Q: The target is a CENP-V/GFA domain-containing protein from Enterococcus, with this sequence: MDVSGSCLCGKVTINLTGVAKEITVCHCSLCQKFHGGPMFALAPCAEDQIALQGAKWLRRYDSSEWAQRGFCSQCGSSLFFYLKEAHTYFFAAGLFGNLPEAVLTEEIYTKDQPHFYHFAEPTTRWQKLQNP

The starting design is a 91-residue minibinder: HIKKKLKKTFKYLVKFLKKIAKKANKKTRKKLEKIIKEVDKYRKNGISSKKKARRLLRAMRKVKPKLDDYGEITLYFLTRILTYFLRDYFN

Predicted starting complex, target first:
């Protein structure tokens, strides 16, 4: 998929090229806090797949030794999860509107999933990340 | 360009796996060291077949190191990066 999206206020705009259509939902408590719900993560994007405008409004939170989470400093929109060692981004699907080709295929960290929601889509579901 | 992405991913995967192997028990460390050796070979020489790619991904999914939530999330998303880039590479 080639997709275009933005933060709520429009100051950060993002164009992605060659993104796979599978979406993973992460229910972990970290995603719940950062996104106000589970994260609908797009497939991984390397730097050469990303054209970002409005970088002066992009802020990064070093969430761990390995990872950052990006957000817009003007409106607070959650933008991405970033793996520093891999130089690879997982963008929040909601930034890009309808995404008519996207398919919800996998849910991870269902052990943290709040009881008040469930998805109708058939997915592969993991209590944590992978079978022990 | 996908070759370059894979080489970069293999390099960082080796670095991550070496770090967690240092903290792992003997049994898990042996499994991780096998994976590290295989990935490092692919980083240097390329990966020649879909079958080798599937075997690597199965080995990564089977290893169960004791990690905090941040480490487990990192391992999962690295494995997912590999899955997508290997799929693209062999297509």
């Amino acid at each position: 998929m080639d997709v275009s999206g933005s933060c709520l206020c429009g100051k950060v705009t993002i164009n992605l090229t060659g993104v796979a259509k599978e979406i993973t939902v992460c229910h972990c408590s970290l995603c719940q806090k950062f996104h106000g719900g589970p994260m609908f993560a797009l497939a991984p994007c390397a730097e050469d797949q990303i054209a970002l405008q409005g970088a002066k409004w992009l802020r990064r939170y070093d969430s761990s030794e390995w990872a950052q989470r990006g957000f817009c400093s003007q409106c607070g929109s959650s933008l991405f999860f970033y793996l520093k060692e891999a130089h690879t981004y997982f963008f929040a699907a909601g930034l890009f509107g309808n995404l008519p080709e996207a398919v919800l295929t996998e849910e991870i960290y269902t052990k943290d999933q709040p009881h008040f929601y469930h998805f109708a889509e058939p997915t592969t579901r993991w209590q944590k990340l992978q079978n022990p | 360009h996908i070759k370059k992405k894979l080489k970069k991913t293999f390099k960082y995967l080796v670095k991550f796996l070496k770090k967690i192997a240092k903290k792992a028990n003997k049994k898990t460390r042996k499994k991780l060291e096998k994976i590290i050796k295989e990935v490092d070979k692919y980083r240097k020489n390329g990966i020649s077949s879909k079958k080798k790619a599937r075997r690597l991904l199965r080995a990564m999914r089977k290893v169960k190191p004791k990690l905090d939530d941040y480490g487990e999330i990192t391992l999962y998303f690295l494995t997912r990066i590999l899955t997508y880039f290997l799929r693209d590479y062999f297509n």

How does it sit on the target?

A: All structures and outcomes here come from a prediction model, not from measurement, and real binding may differ. The binder's fourth helix supplies most of the interface. Its I73, F77, L78 and I81 cover a hydrophobic patch around target F81, L83 and F90, while its R80 and R87 form salt bridges with target E106 and E22. The first helix adds contacts through binder K5, Y12, K15, F16 and K19.

Q: What does I to N at position 73 do?

A: It is predicted to be harmless, and the starting design remains the current lead. Isoleucine touches target F81 and Y109, whereas the polar asparagine keeps only Y109. Binder D69 also loses its hydrogen bond to that tyrosine, so neither lost contact seems essential.

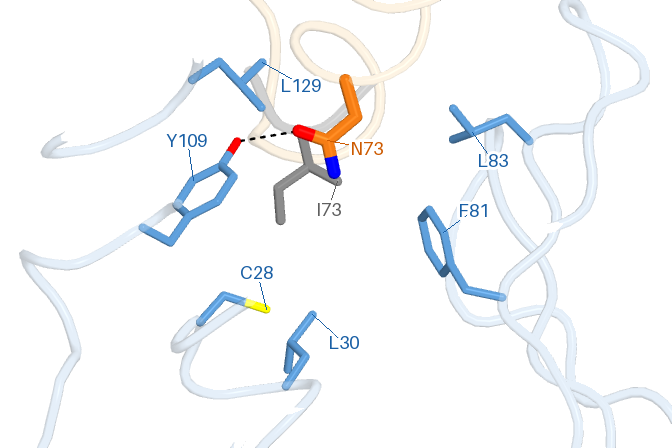
I to N at position 73, with the old side chain gray, the new one orange and target residues, including F81 and Y109, blue. Only one of the repeated predictions is pictured each time, with dashes for its possible hydrogen bonds; the text counts only contacts that most of the models share.

Q: What about R to K at position 61 with F to L at position 77?

A: The pair is neutral in the calculation and is not kept. Lysine only grazes target Q130, where arginine rested. Leucine reaches the same target F81, L83 and F90 as phenylalanine, suggesting that this patch does not require a ring.

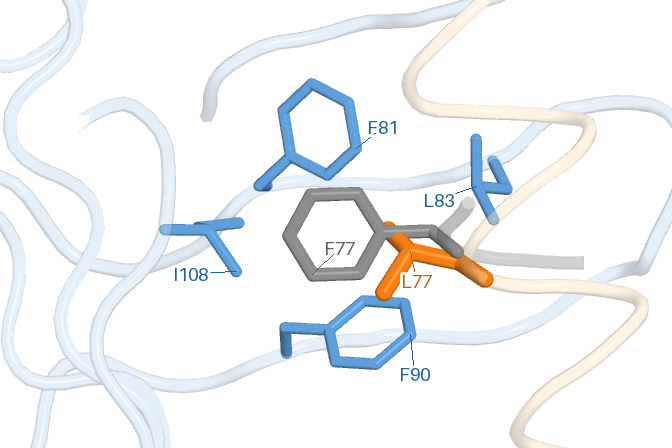
F to L at position 77, beside target F81, L83 and F90.

Q: And L to F at position 78?

A: This is strongly favored by the calculation and becomes the current lead. Leucine lay against target L83; phenylalanine lies against target E85 and A86, and the binder shifts. Binder Y70 gains contact with target E65 and a hydrogen bond to target E85, while binder F16 and K19 leave target W66. The larger, flat side chain may support a better overall seating.

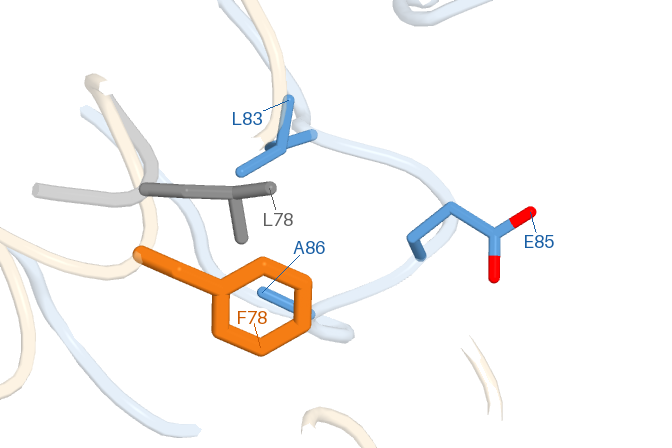
L to F at position 78, with target L83, E85 and A86.

Q: How does Y to H at position 12 fare with F to L at position 78?

A: The variant is predicted to be very harmful. Histidine keeps target H87 but loses A86, and leucine keeps target A86 but loses E85. The binder moves, and its Y70 gives up the new contacts. Undoing the phenylalanine probably matters, though the histidine's share cannot be separated.

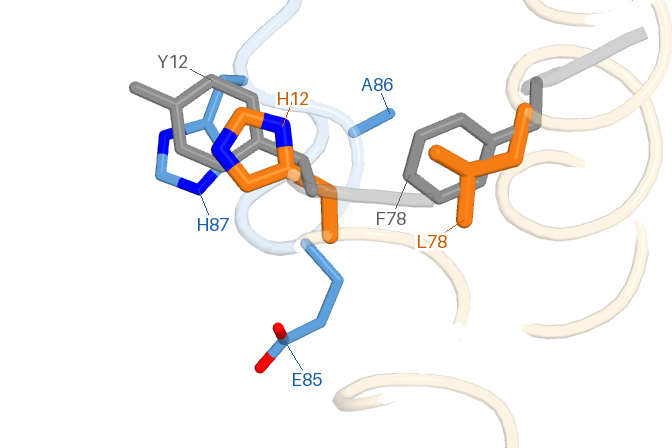
Y to H at position 12 and F to L at position 78, near target E85, A86 and H87.

Q: What happens with Y to W at position 84?

A: The calculation strongly disfavors it. Tyrosine nestles against target A20, A43 and P44, but tryptophan finds no stable contact. The binder shifts, and its K5 loses target A46 and Q49. The double ring may be too bulky for this spot.

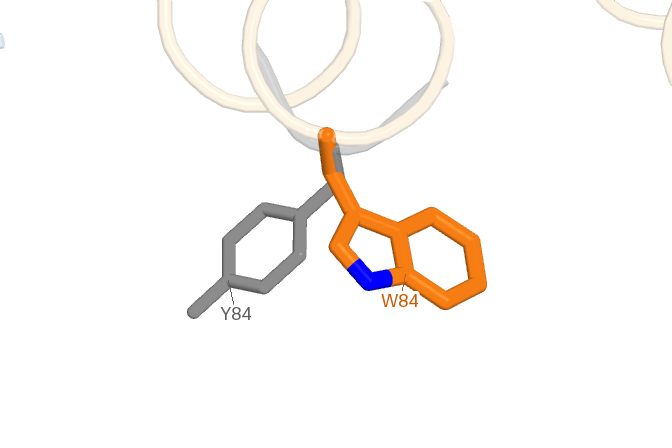
Y to W at position 84, with the old binder overlaid on the new pose and no target residue near enough to draw.

Q: And I to V at position 81 with F to W at position 85?

A: Together they are predicted to be harmless, leaving the current lead in place. The shorter valine holds target P44 and T88 but loses F90. Tryptophan stays on target P44 and trades A46 for C45. Both positions remain hydrophobic, which may explain the tolerance.

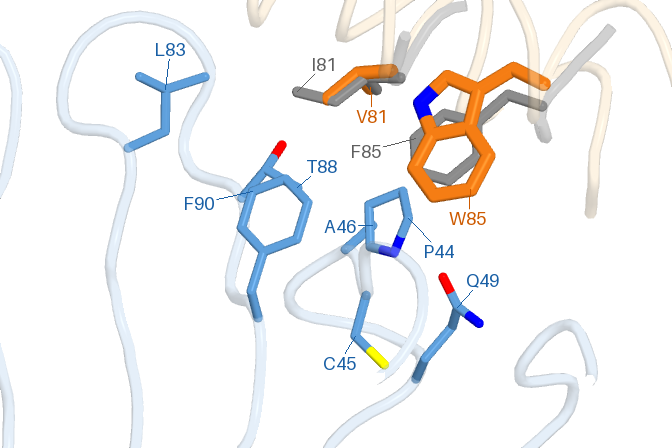
I to V at position 81 and F to W at position 85, with target P44, C45, A46, T88 and F90.

Q: What comes of F to R at position 16 with R to N at position 87?

A: This pair is strongly disfavored. Arginine adds a salt bridge to target E85, which phenylalanine simply touched, but binder K19 loses its own bridge to that residue. The uncharged asparagine drops the bridge to target E22. Either change could be responsible.

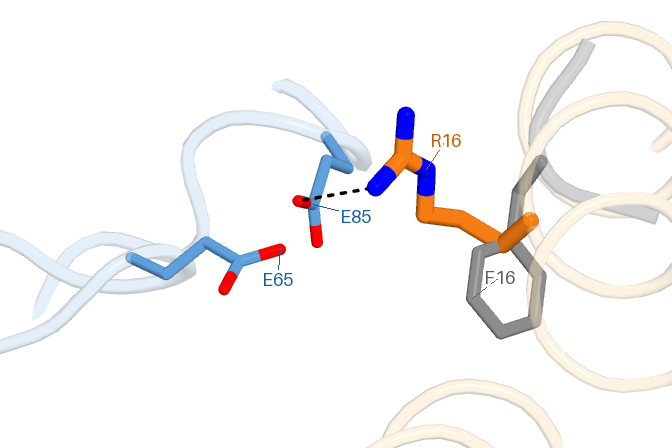
F to R at position 16, near target E65 and E85.

Q: What about F to W at position 78?

A: It is predicted to be very harmful. Tryptophan retains target A86 but not E85, and the binder is displaced: its K5 leaves target A46 and Q49, and its Y70 leaves target E65. Being aromatic is apparently not enough here; size and shape seem to count too.

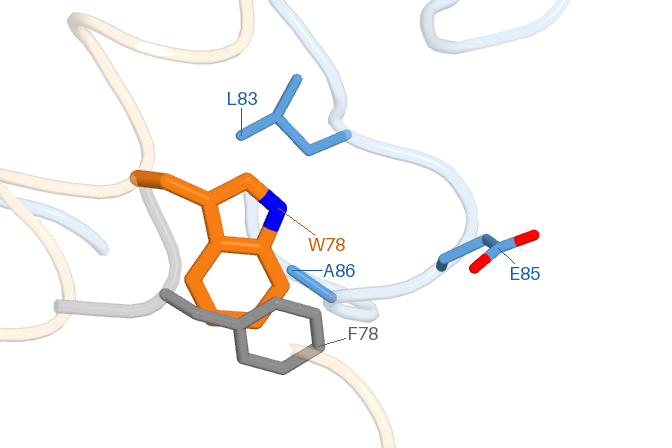
F to W at position 78, beside target L83, E85 and A86.

Q: And F to Q at position 85?

A: The calculation disfavors it. Phenylalanine covers target P44 and A46, while glutamine makes no lasting contact. A polar amide is probably a poor partner for those small nonpolar residues.

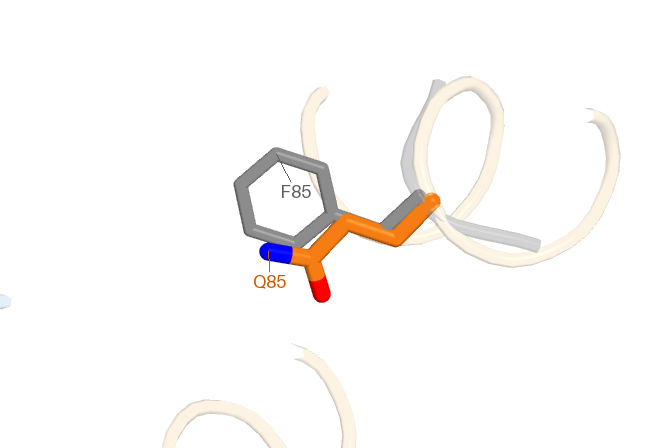
F to Q at position 85, with the old binder superimposed on the new pose and no target residue close enough to show.

Q: How does D to M at position 69 do with F to L at position 85?

A: The combination is predicted to be harmful. Methionine reaches target C28, L30 and Y109, where aspartate had no steady partner, but leucine lets go of target P44 and A46. The binder also shifts, pulling its K5 off target A46 and Q49. New contacts in one place need not improve the whole.

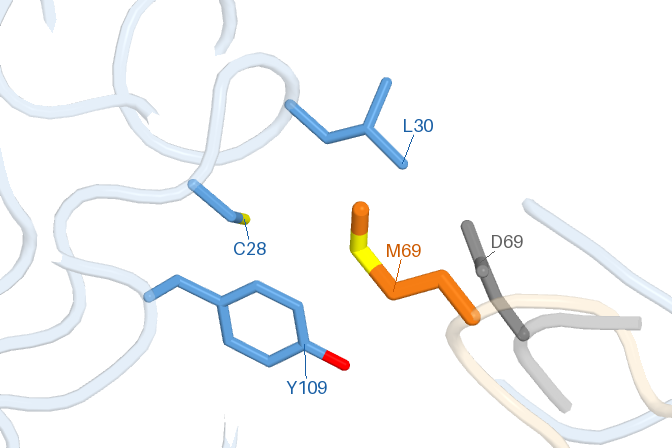
D to M at position 69, with target C28, L30 and Y109 and the old binder overlaid on the new pose.

Q: What about I to V at position 20 with Y to Q at position 76?

A: The calculation strongly disfavors this variant. Neither residue at position 20 has a stable target contact. At 76, tyrosine touched target L129 and Q130, while glutamine meets target I108, K128 and L129. The binder moves, and its Y70 loses target E65 and E85. The contacts do not reveal which change causes this.

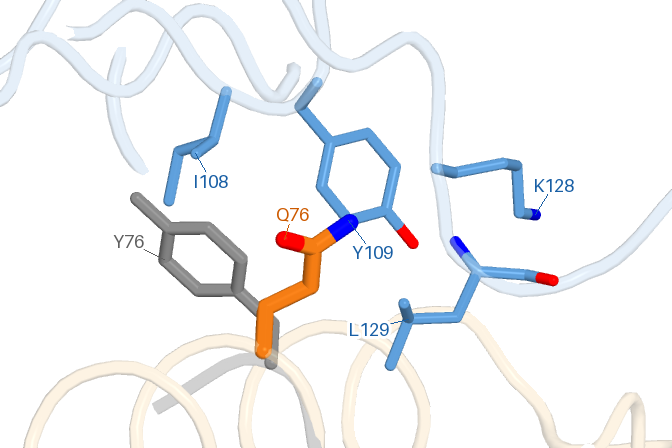
Y to Q at position 76, with target I108, K128 and L129 and the old binder placed on the new pose.

Q: What does F to A at position 77 do?

A: It is predicted to be harmful. Alanine keeps target F90 but loses F81 and L83. A methyl group is probably too small to cover a patch that phenylalanine and leucine both span.

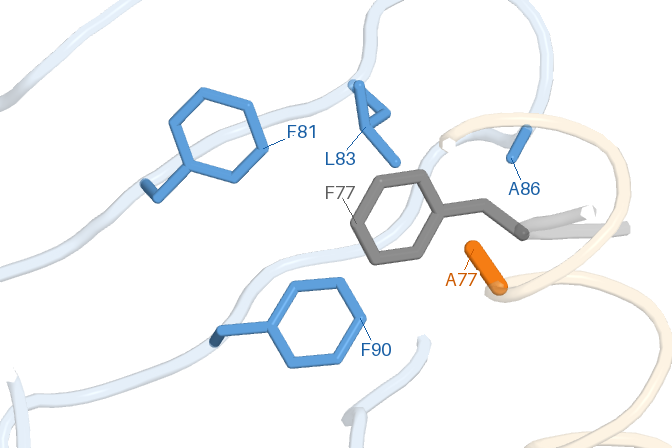
F to A at position 77, with target F81, L83 and F90.

Q: And F to P at position 78?

A: That is strongly disfavored. The binder cannot be placed reliably, so there is nothing to compare with phenylalanine's contacts on target E85 and A86. Proline lacks the backbone hydrogen-bond donor a helix uses, and may distort the fourth helix.

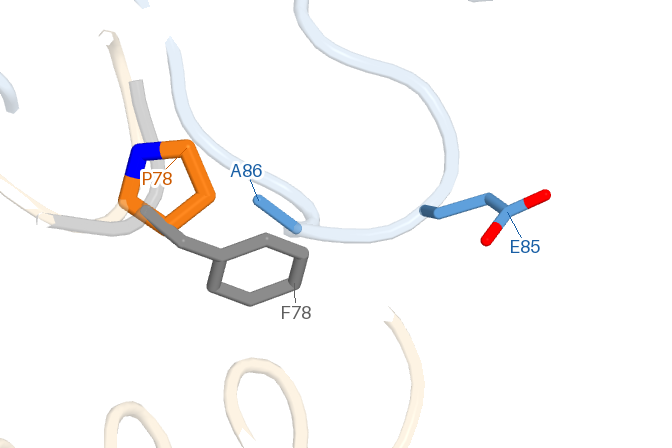
F to P at position 78, with target E85 and A86.

Q: How about K to R at position 5?

A: This change is predicted to be helpful and joins F78 in the current lead. Lysine touched target A46 and hydrogen-bonded to target Q49. Arginine lies against target A46, D48 and Q49 and forms a salt bridge with D48. Its longer reach and broad charged tip may suit that carboxylate.

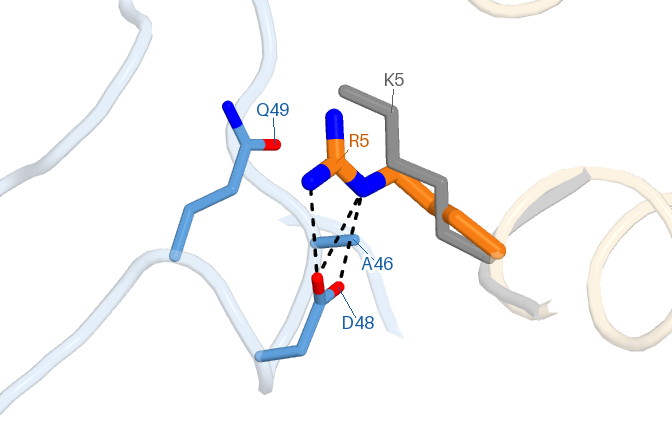
K to R at position 5, beside target A46, D48 and Q49.

Q: What follows from Y to L at position 76?

A: It is predicted to be harmless, but is not carried forward. Leucine keeps target L129 and loses Q130, while binder F77 also picks up L129. The tyrosine ring appears dispensable.

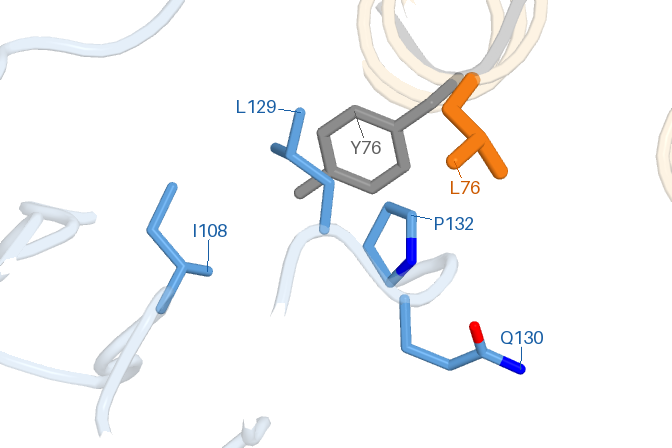
Y to L at position 76, near target L129 and Q130.

Q: And Y to Q at position 76 with F to L at position 77?

A: The calculation favors the pair, and both enter the current lead. Glutamine keeps target L129 but not Q130. Leucine holds target F81 and L83 and exchanges F90 for L129, while binder R80 loses a hydrogen bond to target T24. These contacts do not readily explain the gain, and neither change can take sole credit. Each appeared earlier in a variant that brought no benefit, so context seems to matter.

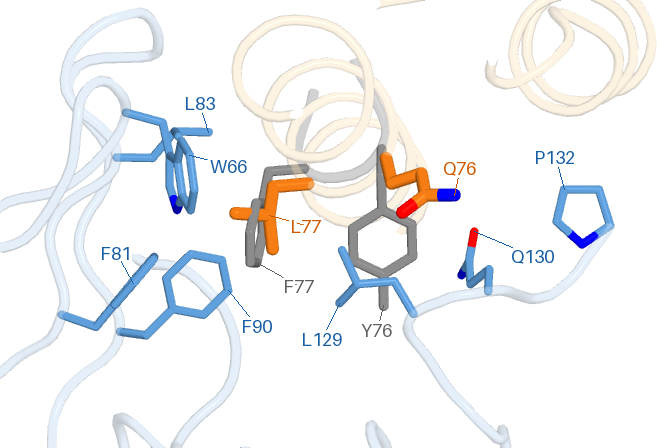
Y to Q at position 76 and F to L at position 77, with target F81, L83, F90 and L129.

Q: What about I to Y at position 81 with R to Q at position 87?

A: They are predicted to be very harmful together. Tyrosine keeps target P44 and T88 but loses F90, and binder Y84 and F85 slip off target A43 and A46, respectively. Glutamine gives up the salt bridge to target E22. Crowding, lost charge pairing or both could be the cause.

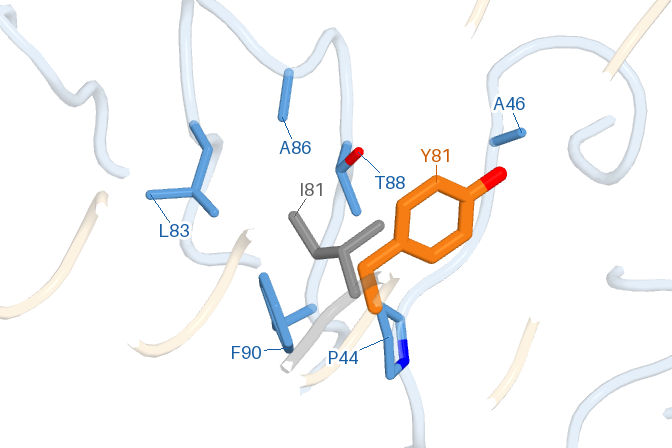
I to Y at position 81, among target P44, T88 and F90.

Q: Which design comes out best overall?

A: The one combining K to R at position 5, Y to Q at position 76, F to L at position 77 and L to F at position 78. It is strongly favored over the start, and its interface is predicted with confidence.

Its sequence is: HIKKRLKKTFKYLVKFLKKIAKKANKKTRKKLEKIIKEVDKYRKNGISSKKKARRLLRAMRKVKPKLDDYGEITLQLFTRILTYFLRDYFN

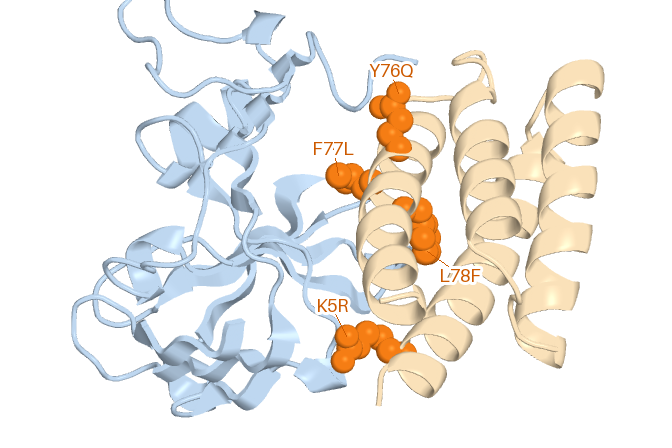
The whole final complex, with the target pale blue, the binder pale orange and side chains that differ from the start as orange spheres.

Q: What does this target want from a binder?

A: The predictions favor a hydrophobic face on the fourth helix, with side chains of the right size. Phenylalanine at 78, against target E85 and A86, does far better than leucine, tryptophan or proline. Position 77 suits leucine or phenylalanine over target F81 and L83. Around target P44, the calculation favors isoleucine at 81, tyrosine at 84 and phenylalanine at 85, and tolerates valine at 81 paired with tryptophan at 85. Positions 73 and 76 look more permissive.

Around that face, the favored design pairs binder R5, K19, R80 and R87 with target D48, E85, E106 and E22, respectively, and binder Y70 hydrogen-bonds to target E85. Both variants lacking binder R87 fare much worse, although each carries a second change. The predictions also argue against tryptophan at 84, alanine at 77 and glutamine at 85.